The target is an HTH asnC-type domain-containing protein, here possibly a single domain of it, and the binder is a nanobody; both chains are numbered sequentially as shown.

Target sequence: MGLSEAAVRQRVQKLLDQGVMQIVAVTDPLTVGFRRQAMVGINVEGDLDPVADALTAMAECEYVVMTAGSFDLMVEIVCEDDDHLLDVINKRIRTLPGVRSTESFVYLKLKKQTYMWGTR
Starting binder, the first working design: QVQLVESGGGLVQSGDSLRLSCTASGRTDEVDVMGWYRQAPGKRRELVADISRDGEIKYADSVKGRFTISRDNTKDTVYLQMNSLKPEDTAVYYCNAANEASLNSYWGKGTQVTVSS

The predicted pose of the binder on its target:
């Protein structure tokens, strides 16, 4: 094989530029010092989009999805501690216009977390 | 899982009184705190008063001495007696039922209170 290190880097950069590949770091938030993680199920009265947009704009919201089922939206939040978690859920999410209810699932232990979508 | 029905809103003049009520149904065994929030146009929804199942009460500073919250646990109903109403009390008033341990929260549809001068 005759490819130099520079040629390999150039090929990788071309893939990144073309949008074929991205390089991401995946961490376990509970290990890295974010001590509280939760999934919040939300039901909305009226249009979901304004609520989803507000959640997407929040730095603590790592995952926002519209669902079919018992909840209209599900949101994964990552917080530094219990006080931060309480502030996010009780003062920022719960009071968003259009939110009819919230139900919280505070994580105790992550048993498995994988991001292998690109290999399938 | 918890539904809330509010009543008692309306249009009144400054200095008048109103009484709001809110009844919870469904999984009411999960309800720890019931209370009232309000939202005026262009403002955030803010706490007015809440009361726990054990009778612990909180009021917003702006309503202390004028509003009284009470709760009938046998009827799963919370009341807000609003005396000496002012135009700045004009808002949609929302009932809230919550559990502080589970962080679950449920809202009513709201009832309009309008205080004319």
């Amino acid at each position: 094989m005759g490819l130099s290190e520079a040629a390999v880097r150039q090929r990788v950069q071309k893939l990144l530029d073309q949008g074929v590949m991205q390089i991401v770091a995946v961490t376990d938030p509970l290990t890295v010092g974010f001590r509280r993680q939760a999934m919040v199920g939300i039901n909305v009265e009226g249009d979901l989009d304004p609520v989803a947009d507000a959640l997407t704009a929040m730095a603590e919201c790592e995952y926002v999805v519209m669902t079919a089922g018992s909840f209209d939206l599900m949101v994964e939040i990552v917080c530094e501690d219990d006080d931060h978690l309480l502030d996010v859920i009780n003062k920022r999410i719960r009071t968003l216009p259009g939110v009819r209810s919230t139900e919280s699932f505070v994580y105790l232990k992550l048993k498995k977390q994988t991001y292998m979508w690109g290999t399938r | 899982q918890v539904q809330l029905v509010e009543s008692g809103g309306g249009l009144v003049q400054s200095g008048d009184s109103l009484r709001l009520s809110c009844t919870a149904s469904g999984r009411t065994d999960e309800v720890d705190v019931m209370g009232w929030y309000r939202q005026a146009p262009g403002k955030r929804r803010e706490l007015v008063a809440d009361i726990s199942r054990d009778g612990e009460i909180k009021y917003a500073d702006s309503v202390k001495g004028r509003f009284t919250i009470s709760r009938d646990n046998t009827k799963d109903t919370v009341y807000l007696q609003m005396n000496s109403l002012k135009p700045e009390d004009t808002a949609v008033y929302y009932c809230n039922a919550a559990n502080e341990a589970s962080l679950n929260s449920y809202w009513g549809k709201g009832t309009q209170v309008t205080v004319s001068s």

Both the structures and the outcomes below were computed, by predicting each complex and judging its binding interface; none of it was measured.

The first step joined two neighbouring CDR3 substitutions, L103→G and N104→D. Binding verdict, as predicted: much worsened, so the working design stayed as it was. In that design, L103 rested against the target's L86 and I89, while N104 touched the target's E103 and its side chain hydrogen-bonded to the backbone of the target's S104. The variant gave no reliable placement for either new residue. Glycine offers no side chain to cover the leucine and isoleucine, and aspartate would bring a negative charge towards E103, which may explain the decline.

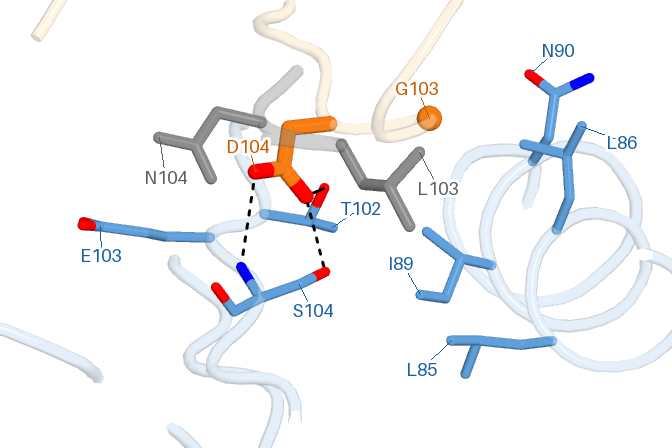
L103→G and N104→D in the binder, old side chains in gray and new ones in orange, with target residues including L86, I89, E103 and S104 in blue. Throughout, dashed lines are the polar contacts of just the one model drawn; the text follows the consensus of the predictions, so the two can differ.

The next step paired N104→P with Y106→W, both in CDR3. This variant was predicted to lose a great deal of affinity, and it was not carried forward. Y106 had lain against the target's S101 and hydrogen-bonded to the target's E103, next to the contacts N104 made with E103 and S104. Neither replacement could be placed with confidence. A likely factor is that proline's side chain cannot form the hydrogen bond asparagine made, though the step does not separate it from the tryptophan.

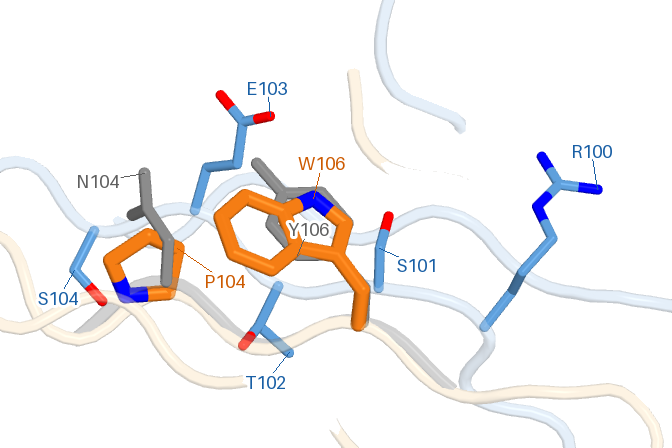
N104→P and Y106→W in the binder, laid onto the earlier design's pose, near the target's S101, E103 and S104.

L103→E came together with N104→H in the following step. On this prediction, the pair would make binding far weaker, and the working design was kept. The leucine had been in contact with the target's L86 and I89, and the asparagine with E103 and the backbone of S104; the model settled on no dependable position for glutamate or histidine. Glutamate's charge is poorly suited to a nonpolar patch, which is a plausible reason for at least part of the loss.

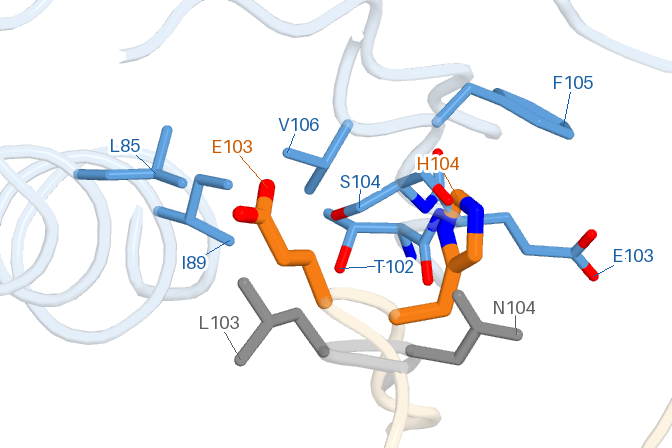
L103→E and N104→H in the binder, laid onto the earlier design's pose, near the target's I89, E103 and S104.

The fourth step again altered position 103, with L103→K, and added S105→Y. It would seem, from the prediction, that the two together leave affinity for the target much lower; the working design did not change. S105 had sat against the target's R94, hydrogen-bonded to it, and shared a backbone-to-backbone hydrogen bond with the target's T102. Neither new side chain had a trustworthy position. Lysine puts a charge where leucine met nonpolar residues, and tyrosine is far bulkier than serine, so either could have contributed.

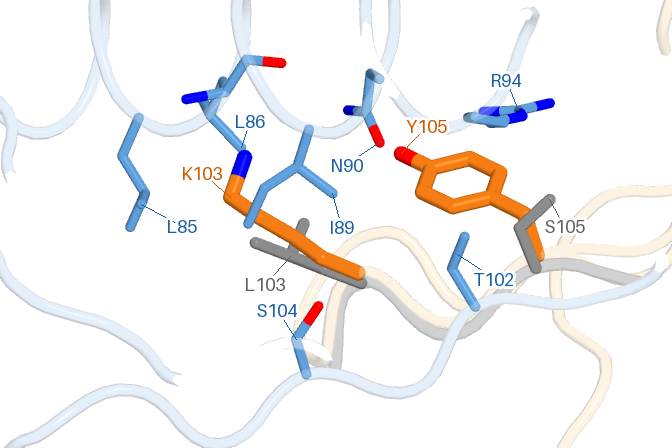
L103→K and S105→Y in the binder, laid onto the earlier design's pose, near the target's L86, I89, R94 and T102.

S102→R and N104→V made up the next step, two substitutions flanking L103. Predicted affinity: a steep decline from the working design, which therefore stood. S102 had only grazed the target's S104, whereas N104 touched E103 and used its side chain to hydrogen-bond to the backbone of S104. Both replacements were left without a firm placement. Valine cannot make that side-chain hydrogen bond, so its loss is a reasonable suspect, but the arginine changed at the same time.

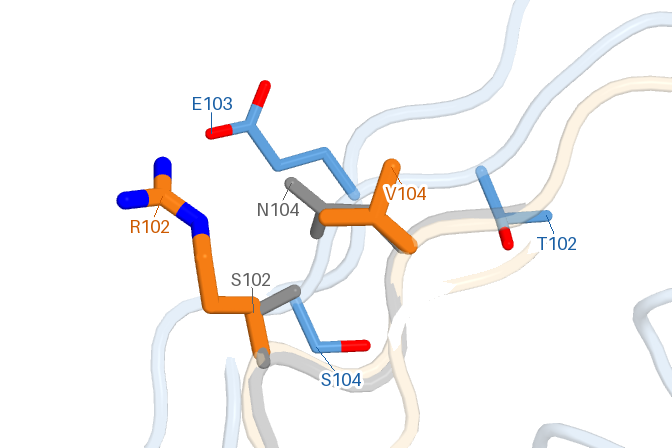
S102→R and N104→V in the binder, near the target's T102, E103 and S104.

The step after that combined S102→N with Y106→Q. In terms of binding the target, the pair presumably made the binder far inferior to the working design, which was retained. S102 had little contact to lose, just a marginal one with the target's S104. Y106 had more: it lay against S101 and hydrogen-bonded to E103. Neither new residue was placed reliably. Glutamine is polar but has no aromatic ring, and that missing surface may have mattered.

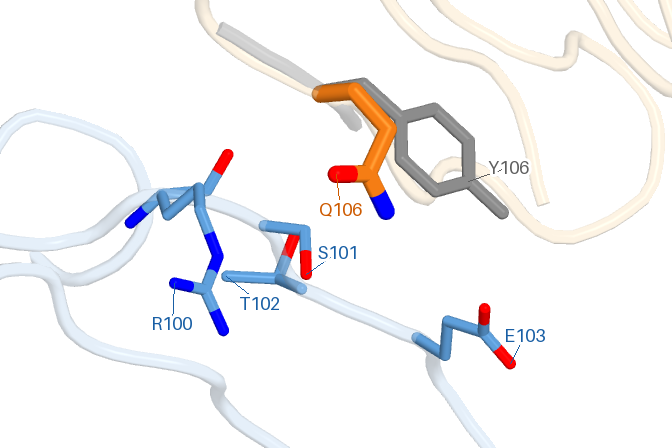
Y106→Q, one of this step's two substitutions in the binder, laid onto the earlier design's pose, near the target's S101 and E103.

L103→F and S105→A were then tried together. Binding verdict on this prediction: much worse, with the working design left in place. Leucine 103 had covered the target's L86 and I89, and S105 had contacted R94 and paired through its backbone with T102. No confident position emerged for phenylalanine or alanine. Phenylalanine is nonpolar like leucine, so greasiness alone was evidently not enough to rescue the pair; its larger size, or alanine's lack of a hydroxyl, may have counted against it.

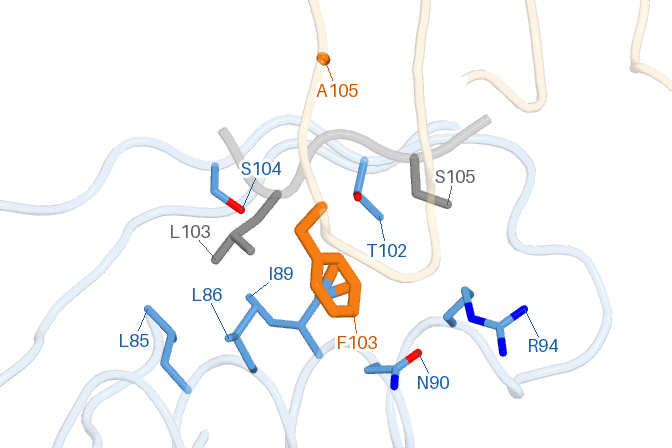
L103→F and S105→A in the binder, near the target's L86, I89, R94 and T102.

Next came L103→Y with Y106→P, again both in CDR3. The double variant was expected to lose affinity heavily, and the working design remained the reference. The original pair had touched different parts of the target: L103 met L86 and I89, while Y106 met S101 and hydrogen-bonded to E103. The prediction placed neither replacement securely. Proline has neither tyrosine's ring nor its hydroxyl, which could account for some of the damage.

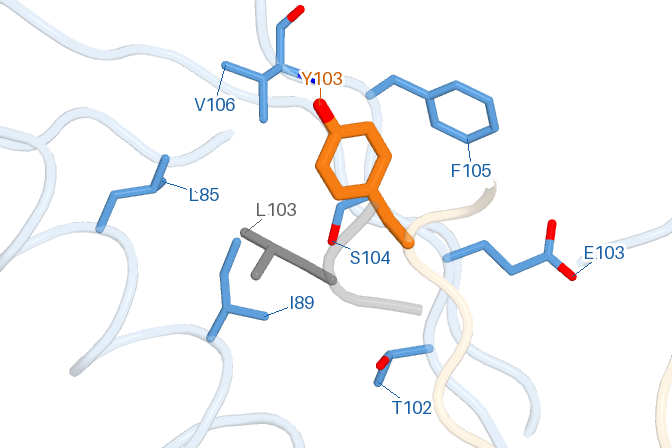
L103→Y, one of this step's two substitutions in the binder, laid onto the earlier design's pose, near the target's I89, E103 and S104.

S102→R returned in the next step, this time with N104→P. On this prediction, the combination would make binding far weaker, so neither substitution was kept. As before, S102 gave up only a slight contact with the target's S104, while N104 gave up its contact with E103 and its hydrogen bond to the S104 backbone. Neither arginine nor proline had a dependable placement. The absence of a hydrogen-bonding side chain at 104 is again the simpler suspicion, though not an isolated one.

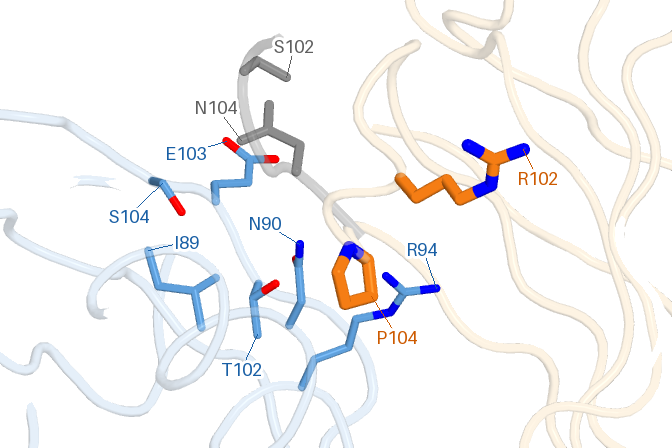
S102→R and N104→P in the binder, laid onto the earlier design's pose, near the target's E103 and S104.

The following step made S102→G and L103→V. It would seem, as modelled, that these leave affinity much lower, and the working design was unchanged. S102 had hardly met the target, but L103 had rested on L86 and I89. Neither new residue could be located with confidence. Valine is nonpolar but smaller than leucine, so it may cover that patch less well; added glycine flexibility in the loop is another possibility.

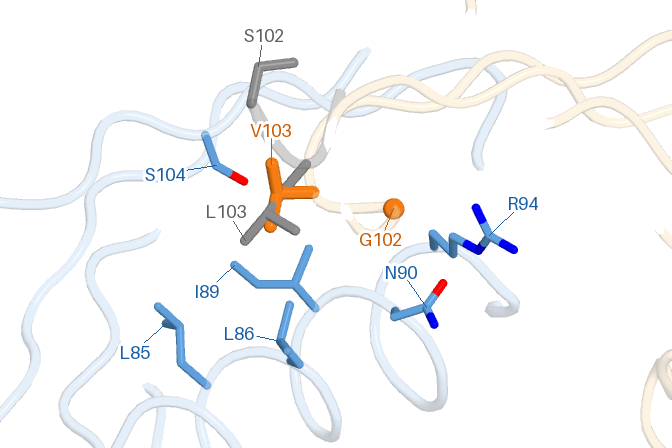
S102→G and L103→V in the binder, near the target's L86, I89 and S104.

N96→I, at the start of CDR3, was then joined with L103→M. Predicted affinity: a large improvement over the working design, and both substitutions were carried forward. N96 had hydrogen-bonded to the target's R94; I96 lay against R94 instead. M103 kept L86 and I89, added L85, and its backbone hydrogen-bonded to the target's S104. S105 exchanged its hydrogen bond to R94 for more bonding to T102, and W107 gained contact with V99. Methionine's long nonpolar side chain suits the helix patch, a likely contributor, but the two substitutions were not separated.

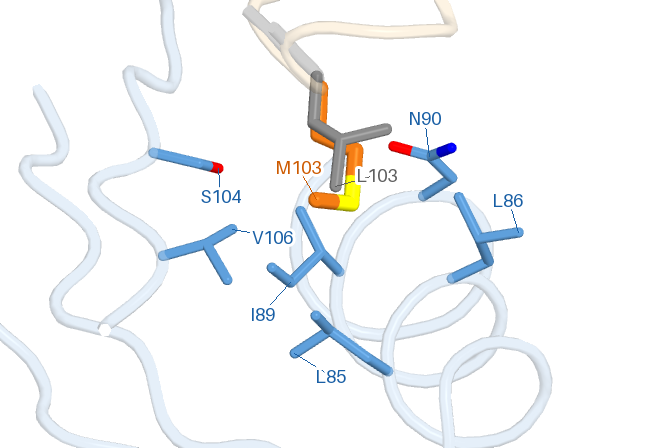
L103→M, one of this step's two substitutions in the binder, near the target's L85, L86, I89 and S104.

From this new working design, one step made I96→D and S105→H. In terms of binding the target, the pair presumably made the binder far inferior, and it was dropped. Here the new contacts were visible. D96 formed a salt bridge with the target's R94, and H105 touched and hydrogen-bonded to both N90 and R94. H105 kept the backbone pairing with T102, but the other hydrogen bonds to T102 were gone, as was W107's contact with V99. Those losses may be part of the answer; the contacts do not fully explain so large a drop.

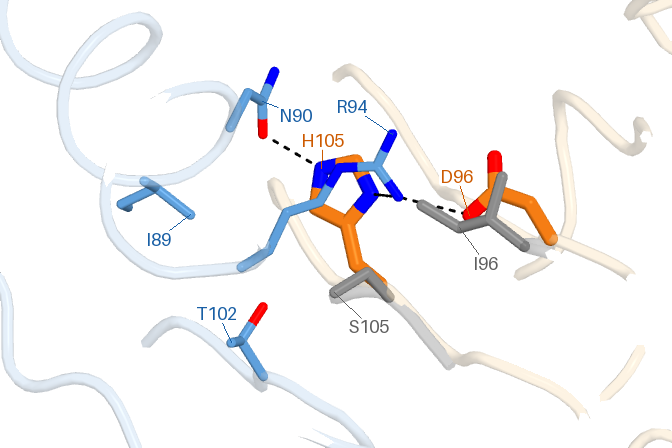
I96→D and S105→H in the binder, near the target's N90, R94 and T102.

E100→R and N104→Y were substituted together next. Binding verdict, as computed: greatly worsened, leaving the working design intact. E100, in CDR3, had hydrogen-bonded to the target's N90 and formed a salt bridge with R94, while N104 held its place by E103 and S104. Neither replacement had a reliable position. Arginine at 100 would set positive charge against the positive R94, a probable cause, although tyrosine at 104 may also have done harm.

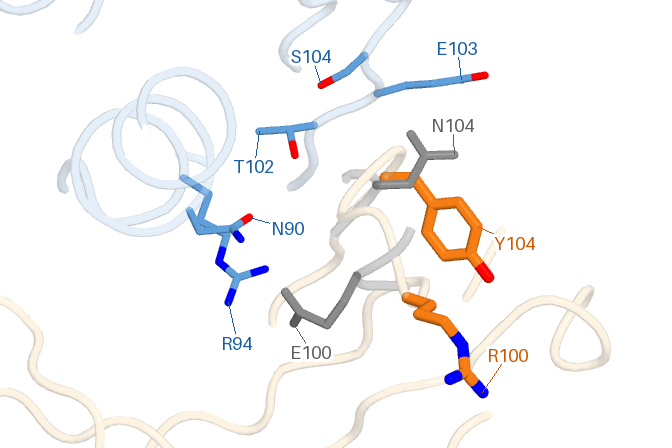
E100→R and N104→Y in the binder, near the target's N90, R94, E103 and S104.

S105→Y reappeared in the next step, now beside Y106→F. The variant was predicted to lose affinity by a wide margin, and the working design held. S105 had been against the target's R94 and hydrogen-bonded to T102 through both backbone and side chain; Y106 had touched S101 and hydrogen-bonded to E103. No confident placement was obtained for either. Phenylalanine keeps the ring but lacks the hydroxyl, and tyrosine at 105 is much larger than serine; both are plausible causes.

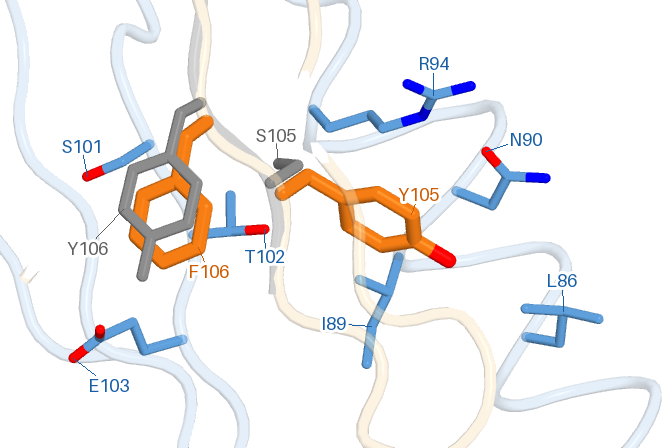
S105→Y and Y106→F in the binder, near the target's R94, S101, T102 and E103.

The next step paired V31→I in CDR1 with S102→R in CDR3. On this prediction, the pair would make binding stronger, a plain gain, and both were carried forward. Residue 31 had no steady target contact before or after, and residue 102 still only skimmed the target's S104. The differences lay elsewhere: E100's backbone gained a hydrogen bond to N90, and K109 came to rest against R100. The direct contacts of the two substituted residues do not explain the gain. They do show that arginine at 102 was tolerated in this setting.

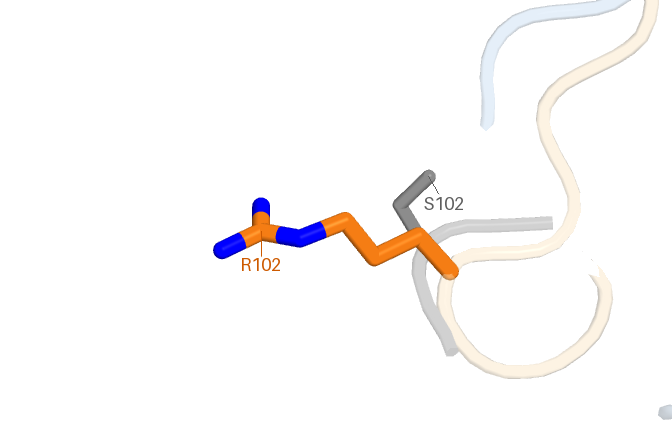
S102→R, one of this step's two substitutions in the binder, with no target residue close enough to be drawn.

M103→L, a return to the original leucine, was then combined with Y106→H. It would seem, in the model, that the pair leaves affinity much lower, so the working design kept its methionine and tyrosine. L103 still covered the target's L85, L86 and I89 and kept the backbone hydrogen bond to S104, but lost M103's contact with N90. H106 stayed against S101 but lost both contact with and the hydrogen bond to E103. Contacts made by E100, S105 and K109 thinned as well. Histidine's smaller ring may be one reason.

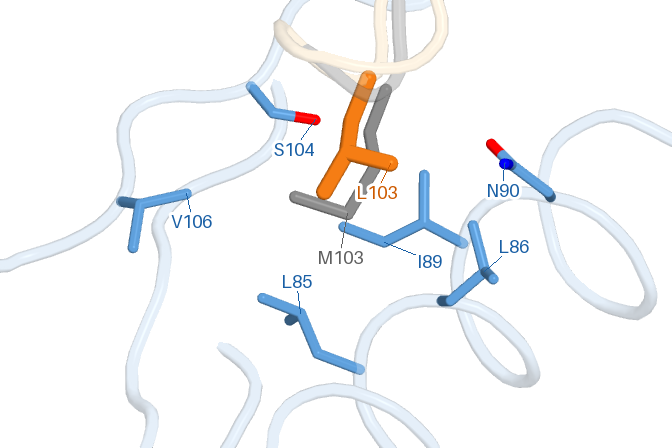
M103→L, one of this step's two substitutions in the binder, near the target's L85, L86, I89, N90 and S104.

D32→N in CDR1 and R53→D in CDR2 formed the next step. Predicted affinity: a plain improvement over the working design, and both were adopted. Neither position had a steady target contact before or after. Elsewhere, the side chain of framework residue R45 gained a hydrogen bond to the backbone of the target's V99, while K109 lost its contact with R100. Both substitutions alter charge, so an indirect effect is possible, but the contacts do not establish one.

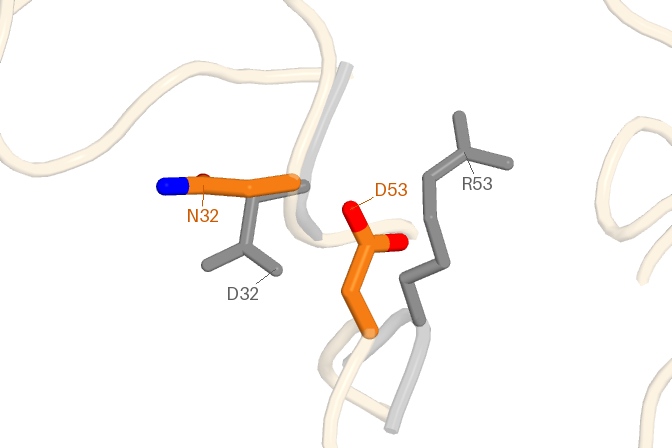
D32→N and R53→D in the binder, with no target residue close enough to be drawn.

The working design at this point was the best overall, predicted to be far better than the start. It carries V31→I, D32→N, R53→D, N96→I, S102→R and L103→M.

Final binder sequence: QVQLVESGGGLVQSGDSLRLSCTASGRTDEINVMGWYRQAPGKRRELVADISDDGEIKYADSVKGRFTISRDNTKDTVYLQMNSLKPEDTAVYYCIAANEARMNSYWGKGTQVTVSS

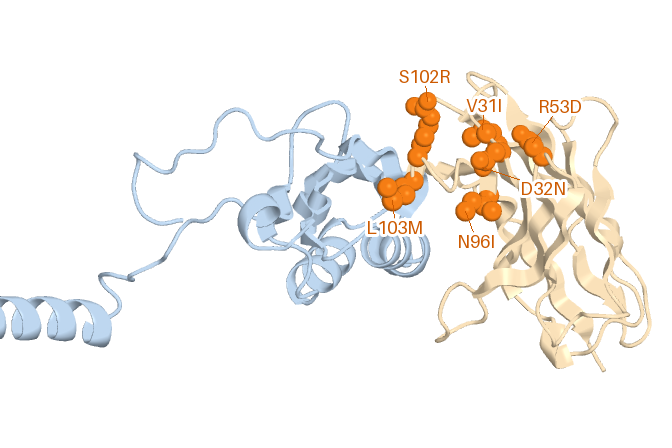
The whole final complex, target in pale blue and binder in pale orange, with the side chains that differ from the start as orange spheres.

The predictions favor a binder that lays CDR3 across two features of this target: the nonpolar helix patch of L85, L86 and I89, with N90 and R94 beside it, and the strand residues from V99 to S104.

Position 103 meets the helix patch, and a long, flexible nonpolar side chain, methionine, is favored there. Glycine, valine, charged residues and larger aromatic ones all appeared in failed pairs, and the return to leucine fell in one too. None was tested alone, so this is a consistent pattern rather than proof.

At 104, asparagine is worth keeping for its contact with E103 and its hydrogen bond to the S104 backbone; every replacement came in a losing pair. At 105, small serine fits beside R94 and T102, and tyrosine, alanine and histidine all accompanied losses. At 106, tyrosine offers both a ring against S101 and a hydroxyl, and no substitute tried was favored, again always in company.

Near R94, the charge lesson needs care. Glutamate at 100 suits both R94 and N90, and arginine there is best avoided. Yet at 96, isoleucine was part of a large gain, while aspartate was part of a large loss despite its salt bridge, so adding a charge pair is no guarantee.

Position 102 appears more permissive: arginine belonged to two losing pairs with changes at 104, but also to a winning one. Positions 31, 32 and 53 may help indirectly, for reasons the contacts leave open. Framework residues Y37, R45 and W107 also support the modelled interface through R94, T95, V99 and R100; they were never varied, so keeping them is the cautious choice. Whether any of these designs truly binds remains unknown.